# An antibody Fv against a putative PilT domain protein

The target is a putative PilT protein domain-containing protein from Candidatus Nitrososphaera gargensis.

Target sequence: MTGNKIVIDASVIAKWYNNEALTDKALLVLQSFINGRIHLCAPEHLLYEVGNSIWKNKALSTADCMQAMNDLMEMDIEFTRLDPAMASKAMKLARDLSISYYDALYIQLSIDRHMTLLSADVKLISKARGNSNAMHLKDCQEQ

Starting Fv, numbered sequentially along each chain: VH: QVQLQESGAEVMKPGASVKISCKATGYTYKLYLIEWMKQRPGGGLEYIGEILFMNGYPYYNEKFKGKATFTADTSSNTAYMQLSSLTSEDSAVYYCARLTRRYVYWGQGTTLTVSS VL: DIELTQSPATLSVTPGDSVSLSCRASQSVGRMLHWYQQKSHEPPRLLIKYASTRASGIPSRFSGSGSGTDFTLSINSVETEDFGMYFCGQRKSKPKTFGGGTKLEIK

In silico complex, binder last:
Amino acid sequence: MTGNKIVIDASVIAKWYNNEALTDKALLVLQSFINGRIHLCAPEHLLYEVGNSIWKNKALSTADCMQAMNDLMEMDIEFTRLDPAMASKAMKLARDLSISYYDALYIQLSIDRHMTLLSADVKLISKARGNSNAMHLKDCQEQ
Amino acid sequence: QVQLQESGAEVMKPGASVKISCKATGYTYKLYLIEWMKQRPGGGLEYIGEILFMNGYPYYNEKFKGKATFTADTSSNTAYMQLSSLTSEDSAVYYCARLTRRYVYWGQGTTLTVSS
Amino acid sequence: DIELTQSPATLSVTPGDSVSLSCRASQSVGRMLHWYQQKSHEPPRLLIKYASTRASGIPSRFSGSGSGTDFTLSINSVETEDFGMYFCGQRKSKPKTFGGGTKLEIK
Repeated sequence: MTGNKIVIDASVIAKWYNNEALTDKALLVLQSFINGRIHLCAPEHLLYEVGNSIWKNKALSTADCMQAMNDLMEMDIEFTRLDPAMASKAMKLARDLSISYYDALYIQLSIDRHMTLLSADVKLISKARGNSNAMHLKDCQEQ
Repeated sequence: QVQLQESGAEVMKPGASVKISCKATGYTYKLYLIEWMKQRPGGGLEYIGEILFMNGYPYYNEKFKGKATFTADTSSNTAYMQLSSLTSEDSAVYYCARLTRRYVYWGQGTTLTVSS
Repeated sequence: DIELTQSPATLSVTPGDSVSLSCRASQSVGRMLHWYQQKSHEPPRLLIKYASTRASGIPSRFSGSGSGTDFTLSINSVETEDFGMYFCGQRKSKPKTFGGGTKLEIK
């Protein structure tokens, strides 16, 4: 058991930069992360997904968007680069579950590391259950 | 380089309220906590509480509930702590600290003296 | 609340000596224990995070060890800049708490 390490997807992190449903829950996750009570892991492609979400936020200036990406890279989230073993296993998982390869990588990382997957995406959570622990952001509790 | 500037020293009468500010300068990164600490002369540090700057949601140490109130103004990159119903027990140096996962930056402290 | 008990209250040493400072928690904090240095009229400075990891810019003569309830800060070959107060602080449980401190002073 890895204790307090959690795989996180873009649906949660995007809420740090956008005021949307469950932003308050996502910011509780951020608070726990800053305080060191949890550790966050993700496949490296999370950076591209969050980058696109930041880019879409018209309330942010270009300078704000640039700073947000720099800050994301410096947060100490543990990013996993895709390697041949994970690539192969994630492809099998994507085909078996009829999900995108991008989504399969989140699930595959949670399986490989024995970590809970935290997401605000109901479909991803539904597909992950039966293969790994998965928790919807709405179910996070204040610590 | 990020620096935290706290408001200047305060001399207050018993029963008054005071508002201490903690402004980040250098650049604006808003995904951080502001922690507040109290230190009496010759004493150790006491944790008052913290506020998540972006959403303004506070946590208070039970000892300071009703004494301290935290707010945040994201447009000015400034956090505030208000201390109410001041007594001589509130005379201390008050520190703010800005925390991200990776870094901590401390303010220089605000000395509060409560005297009649 | 988790109490942190630091000992000794005061250490008097000569520059060049090696010293150890103790911090004991009333219940387990795992590795969620930090060490701070505070010189007169200055804010605290983070030395060691998570029991044993030196903060950025902290000299290698500072090291930390322990987990659970018993923690040690070690300073190998104390320098004149090292005199001052040392605090431990825990972040496992709210409220976050600090020890009463150890004063490191010149003999």

Every structure and binding effect described here is a computational prediction, not a measurement.

## The CDR3 loops and their neighbors

Is the heavy-chain R102Y candidate predicted to be a stronger binder than the starting design?

Result: No, it is predicted to be far weaker, so the starting design remains the template, the best design so far. Heavy-chain Arg102 forms salt bridges with target Glu74 and Asp76 and hydrogen-bonds to the Glu74 backbone. Tyrosine reaches only Asp76, and the pose shifts. Losing the positive charge beside these acids may be the cause.

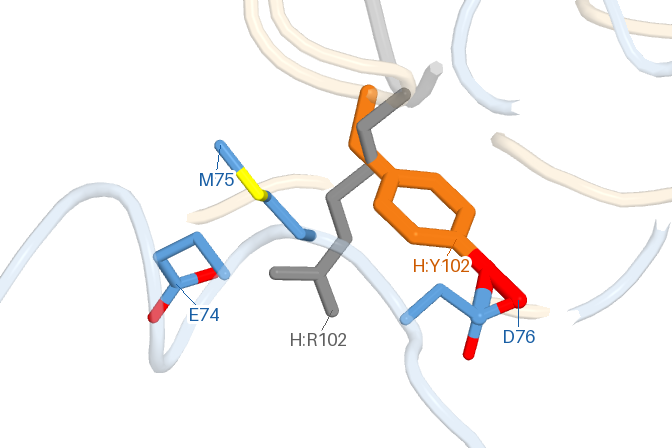
Heavy-chain R102Y, with the old side chain gray, the new one orange, and target Glu74, Met75 and Asp76 blue. In every panel, a dashed line is a polar contact in that particular model; only those that persist from model to model count as bonds in the text.

Is heavy-chain L99I with light-chain K94P expected to bind less well than the template?

Result: No, better binding is expected, and both mutations enter the template. Light-chain Lys94 sits against target Arg37, positive charge beside positive charge. Proline keeps that contact without the charge and also reaches target Gln143. Heavy-chain position 99 only grazes target Ile34 with either residue. Relief of repulsion is plausible, but neither mutation is tested alone.

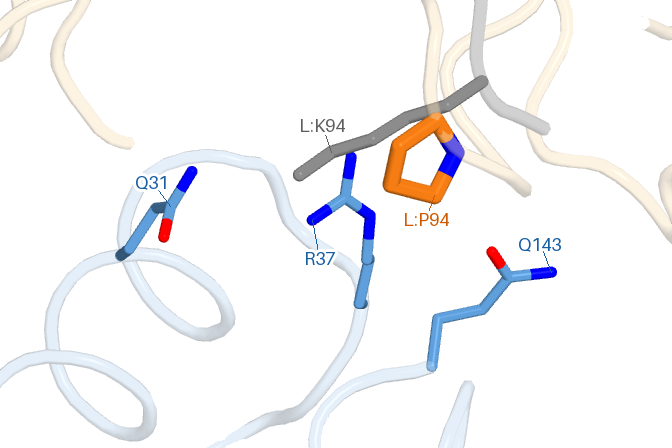
Light-chain K94P with target Gln31, Arg37 and Gln143.

Which direction does the predicted affinity move with heavy-chain R102K?

Result: Downward, so the template keeps arginine. In this template, heavy-chain Arg102 merely brushes target Asp76, whereas lysine lies against it and forms a salt bridge with target Glu74. These local contacts do not explain the decline. Elsewhere, alongside some gains, heavy-chain Leu52, Met54 and Arg101 lose contact with target Leu30, Tyr17 and Ile34, respectively.

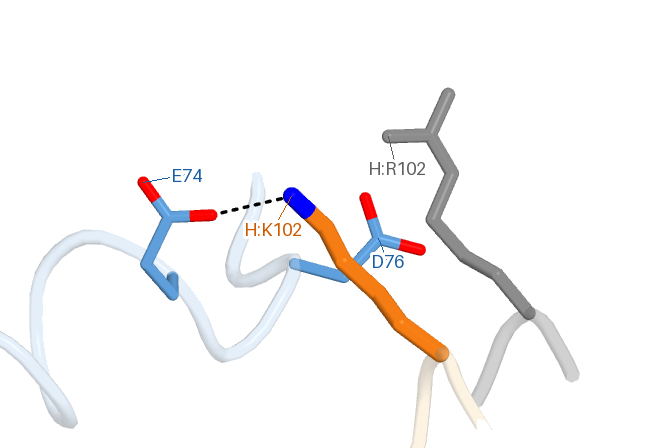
Heavy-chain R102K with target Glu74 and Asp76.

Is the heavy-chain E50Q/R101S candidate predicted to be a stronger binder?

Result: No, it is predicted to be much weaker and is set aside. Heavy-chain Glu50 hydrogen-bonds to target Gln31 and Asn35, while glutamine keeps only Asn35. Heavy-chain Arg101 hydrogen-bonds to target His39 and the backbone of Phe33 and Ile38. The short serine bonds instead to the target's Glu74 backbone, and the binder moves. Losing these anchors probably matters, though the blame cannot be divided between the mutations.

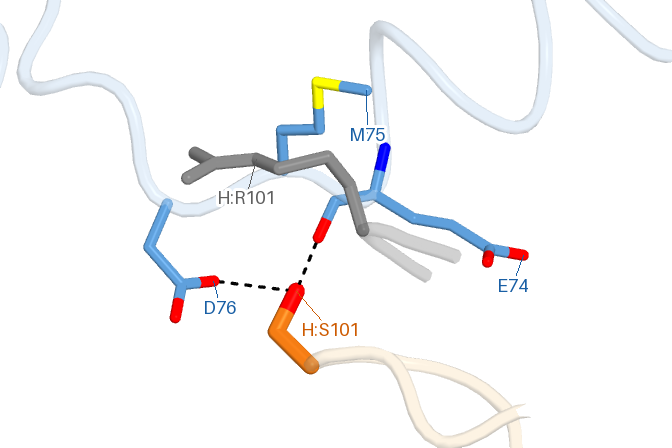
Heavy-chain R101S, with the old binder laid onto the new pose, beside target Glu74, Met75 and Asp76.

## CDR-H2 and the hydrophobic helical surface

Is the heavy-chain M54E candidate expected to bind less well than the template?

Result: Yes, weaker binding is predicted, and methionine stays. Heavy-chain Met54 rests against target Tyr17, while glutamate finds no lasting partner. A flexible, nonpolar side chain probably suits that aromatic ring better than a carboxylate, which prefers water.

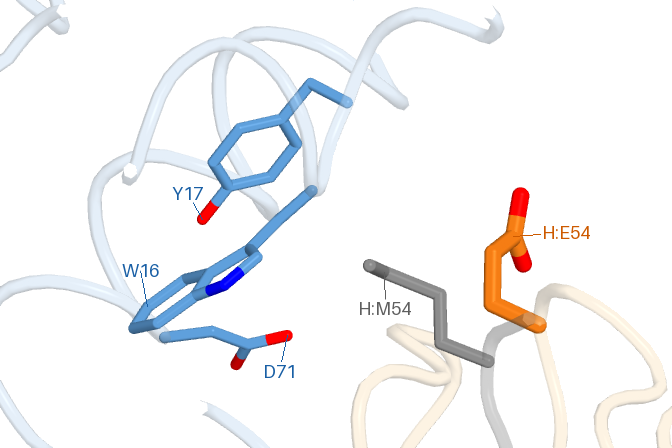
Heavy-chain M54E with target Trp16, Tyr17 and Asp71.

Which way does the computed affinity move with heavy-chain L52Y?

Result: Sharply downward, leaving the template unchanged. Heavy-chain Leu52 nestles against target Leu27 and Leu30. Tyrosine touches both and adds target Gln31, but heavy-chain Met54 loses target Tyr17, and light-chain Met32 and Arg91 lose their contacts with target Arg37. The larger ring may fit here only at the expense of other parts of the interface.

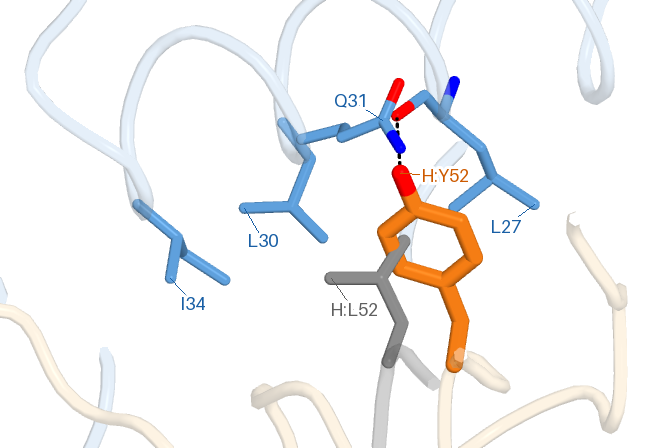
Heavy-chain L52Y with target Leu27, Leu30, Gln31 and Ile34.

Is the heavy-chain M54N candidate expected to bind more strongly?

Result: No, it is expected to bind more weakly and is dropped. Asparagine gives up methionine's contact with target Tyr17 and only skims target Trp16. Since a neutral polar residue loses ground as glutamate does, missing nonpolar contact is a likelier explanation than charge alone.

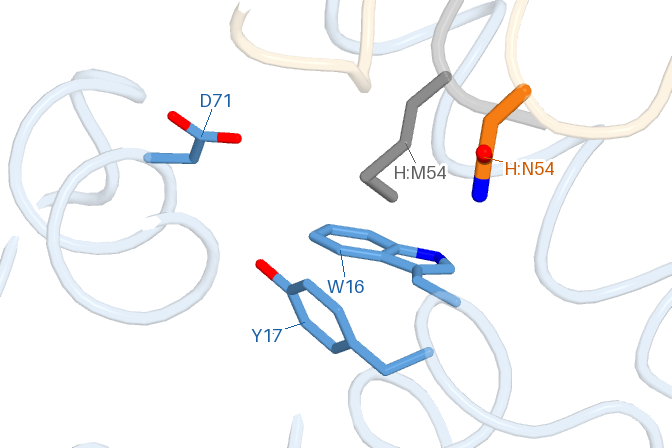
Heavy-chain M54N with target Trp16, Tyr17 and Asp71.

## Polar contacts around target Asn35, Arg37 and the acidic patch

Is heavy-chain Y29K/Y57P with light-chain P94E predicted to bind less well than the template?

Result: No, comparable binding is predicted, and the template stands. In CDR-H1, heavy-chain Lys29 keeps tyrosine's contacts with target Asp71 and Glu74 and adds a salt bridge to the latter. Light-chain Glu94 pairs with target Arg37 but loses proline's contact with Gln143, and heavy-chain Pro57 loses tyrosine's contact with target Leu27. The new salt bridges may offset the lost packing, but the separate effects are unknown.

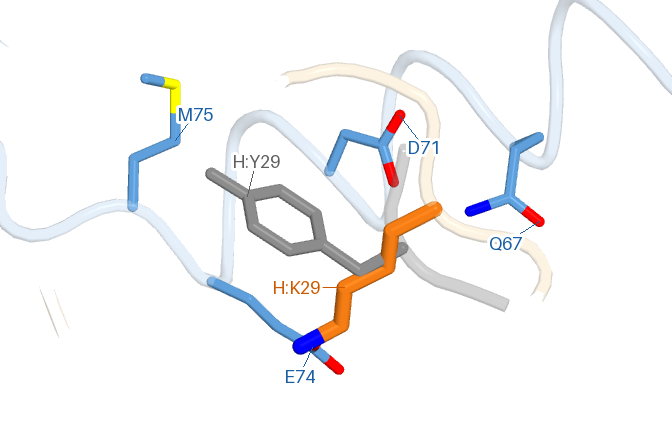
Heavy-chain Y29K with target Gln67, Asp71, Glu74 and Met75.

Which direction does the predicted affinity move with light-chain R91V?

Result: It stays about level, and the mutation is not adopted here. In CDR-L3, valine replaces arginine's hydrogen bond to target Asn35 with simple packing, while the backbone hydrogen bond to target Arg37 persists. That bond needs no particular side chain, which may explain the tolerance.

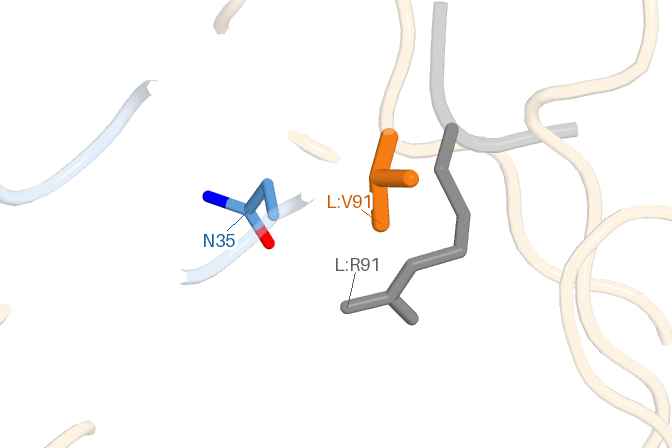
Light-chain R91V with target Asn35.

Is the heavy-chain R101Q candidate modelled as a stronger binder?

Result: No, it is modelled as weaker, so arginine remains. Glutamine still hydrogen-bonds to the target's Phe33 backbone and adds a bond to the Asp76 backbone, but loses target Ile34, Ile38 and His39. Arginine's long reach and multiple hydrogen-bond donors appear to hold this stretch in a way that neither glutamine nor serine can.

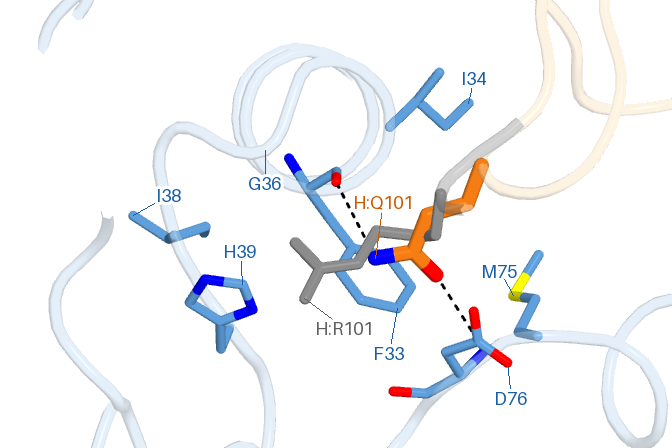
Heavy-chain R101Q with target Phe33, Ile34, Ile38, His39 and Asp76.

## CDR-H2 around target Leu27

Is the heavy-chain N55H candidate expected to bind less well than the template?

Result: No, better binding is predicted, and this candidate becomes the template. Asparagine and histidine both hydrogen-bond to the target's Trp16 backbone and lie against Leu27. Elsewhere, light-chain Arg91 loses its hydrogen bond to target Asn35. The ring may cover the leucine more fully, but the contacts alone do not explain the gain.

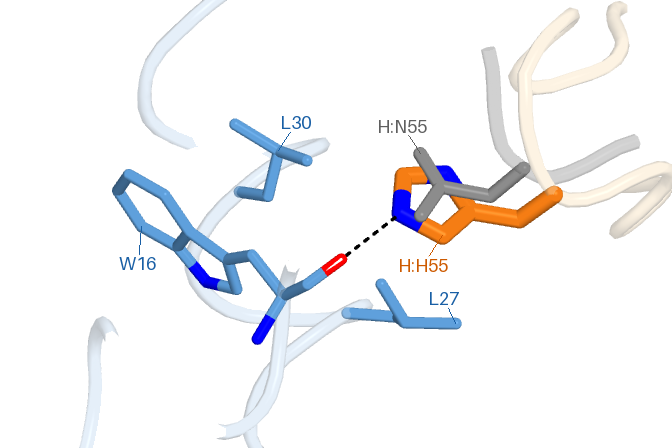
Heavy-chain N55H with target Trp16, Leu27 and Leu30.

Where does the computed affinity go with heavy-chain Y57W?

Result: Essentially nowhere, and tyrosine stays. Heavy-chain Tyr57 touches target Leu27, and tryptophan extends across Leu28 and Gln31 as well. Meanwhile heavy-chain Tyr59 loses target Gln31, so the larger ring may partly be taking over a neighbor's role.

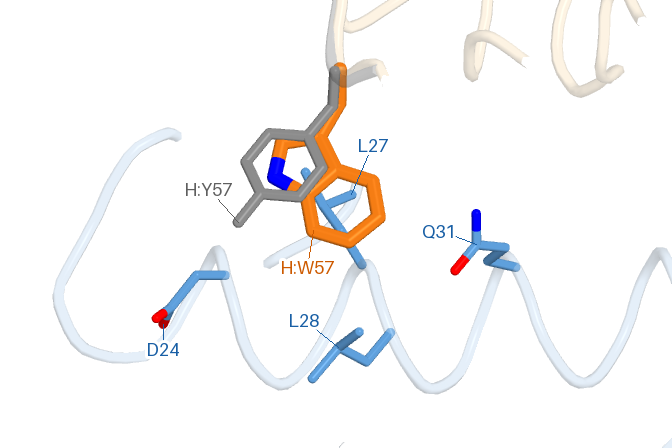
Heavy-chain Y57W with target Asp24, Leu27, Leu28 and Gln31.

## The CDR1 loops and nearby CDR3 positions

Is the heavy-chain T28H/Y29S candidate predicted to be a stronger binder?

Result: No, it is predicted to bind about as well, and neither mutation is kept. Heavy-chain Thr28 makes a backbone hydrogen bond to target Gln67, which histidine hardly contacts. Heavy-chain Ser29 hydrogen-bonds to target Asp71 in place of tyrosine's packing. Together with the earlier lysine candidate, this suggests that position 29 does not require an aromatic ring.

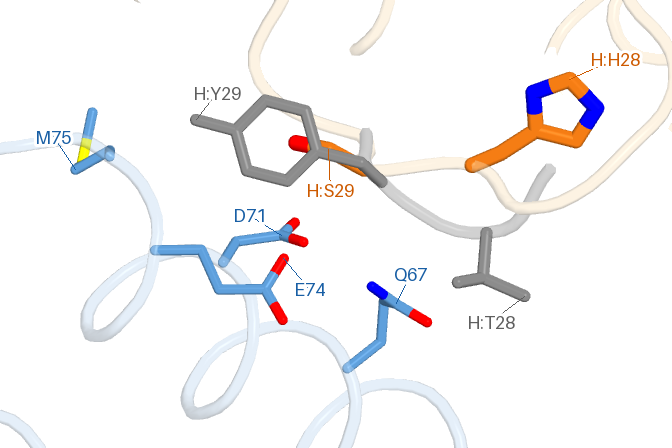
Heavy-chain T28H/Y29S with target Gln67, Asp71, Glu74 and Met75.

Is heavy-chain R102K with light-chain M32L/R91V predicted to bind less well than the template?

Result: No, it is predicted to bind better, and all three mutations are kept. Heavy-chain Lys102 settles against target Asp76, where arginine only brushes Glu74 and Asp76. Light-chain Leu32 keeps methionine's contact with target Arg37 but drops Thr2 and Gly36, and light-chain Val91 preserves the backbone bond to Arg37. Heavy-chain Arg101 gains a salt bridge with target Asp76, and heavy-chain Tyr29 reaches target Glu74.

On an earlier template, R102K alone lowers predicted affinity and R91V alone changes little. M32L is never tested alone, so the gain could come from it, from the combination or from the changed template.

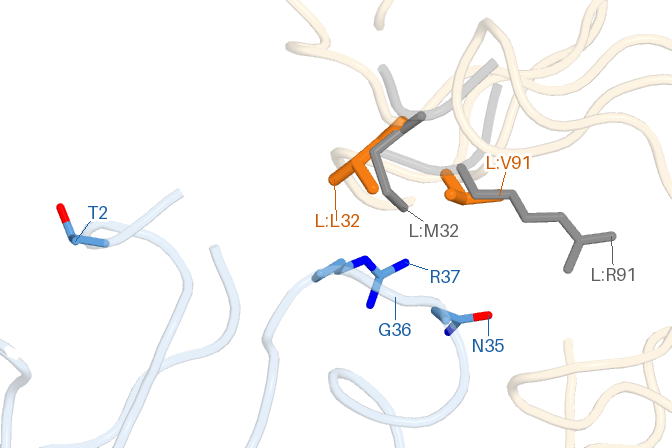
Light-chain M32L/R91V with target Thr2, Asn35, Gly36 and Arg37.

## The whole interface

The best design carries heavy-chain N55H/L99I/R102K and light-chain M32L/R91V/K94P. It is predicted to bind far better than the start, with a confidently modelled interface.

Final sequence: VH: QVQLQESGAEVMKPGASVKISCKATGYTYKLYLIEWMKQRPGGGLEYIGEILFMHGYPYYNEKFKGKATFTADTSSNTAYMQLSSLTSEDSAVYYCARITRKYVYWGQGTTLTVSS VL: DIELTQSPATLSVTPGDSVSLSCRASQSVGRLLHWYQQKSHEPPRLLIKYASTRASGIPSRFSGSGSGTDFTLSINSVETEDFGMYFCGQVKSPPKTFGGGTKLEIK

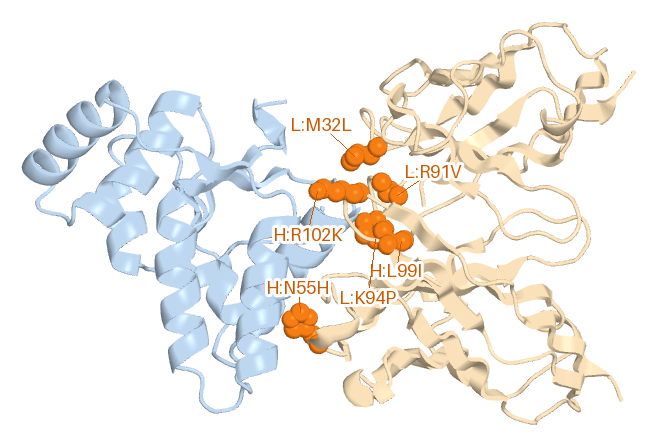
The final complex, with the target pale blue, the binder pale orange and side chains that differ from the start as orange spheres.

The predictions favor a polar anchor beside a closely fitted nonpolar patch. For the anchor, they favor heavy-chain Arg101, bonded to target His39 and the Phe33 and Ile38 backbone, with heavy-chain Glu50 retained against target Gln31 and Asn35. For the patch, they favor heavy-chain Leu52 on target Leu27 and Leu30, heavy-chain Met54 on target Tyr17, and heavy-chain His55 by target Trp16 and Leu27. Around target Arg37, the favored design has uncharged light-chain Leu32, Val91 and Pro94, although each arrives as part of a combination.

Heavy-chain positions 28, 29 and 57 appear tolerant. The heavy-chain changes that the predictions disfavor are a shorter side chain at 101, a bulky tyrosine at 52, a polar or acidic residue at 54, and tyrosine at 102. Position 102 seems best left positive beside target Glu74 and Asp76, with the choice of arginine or lysine depending on the accompanying mutations.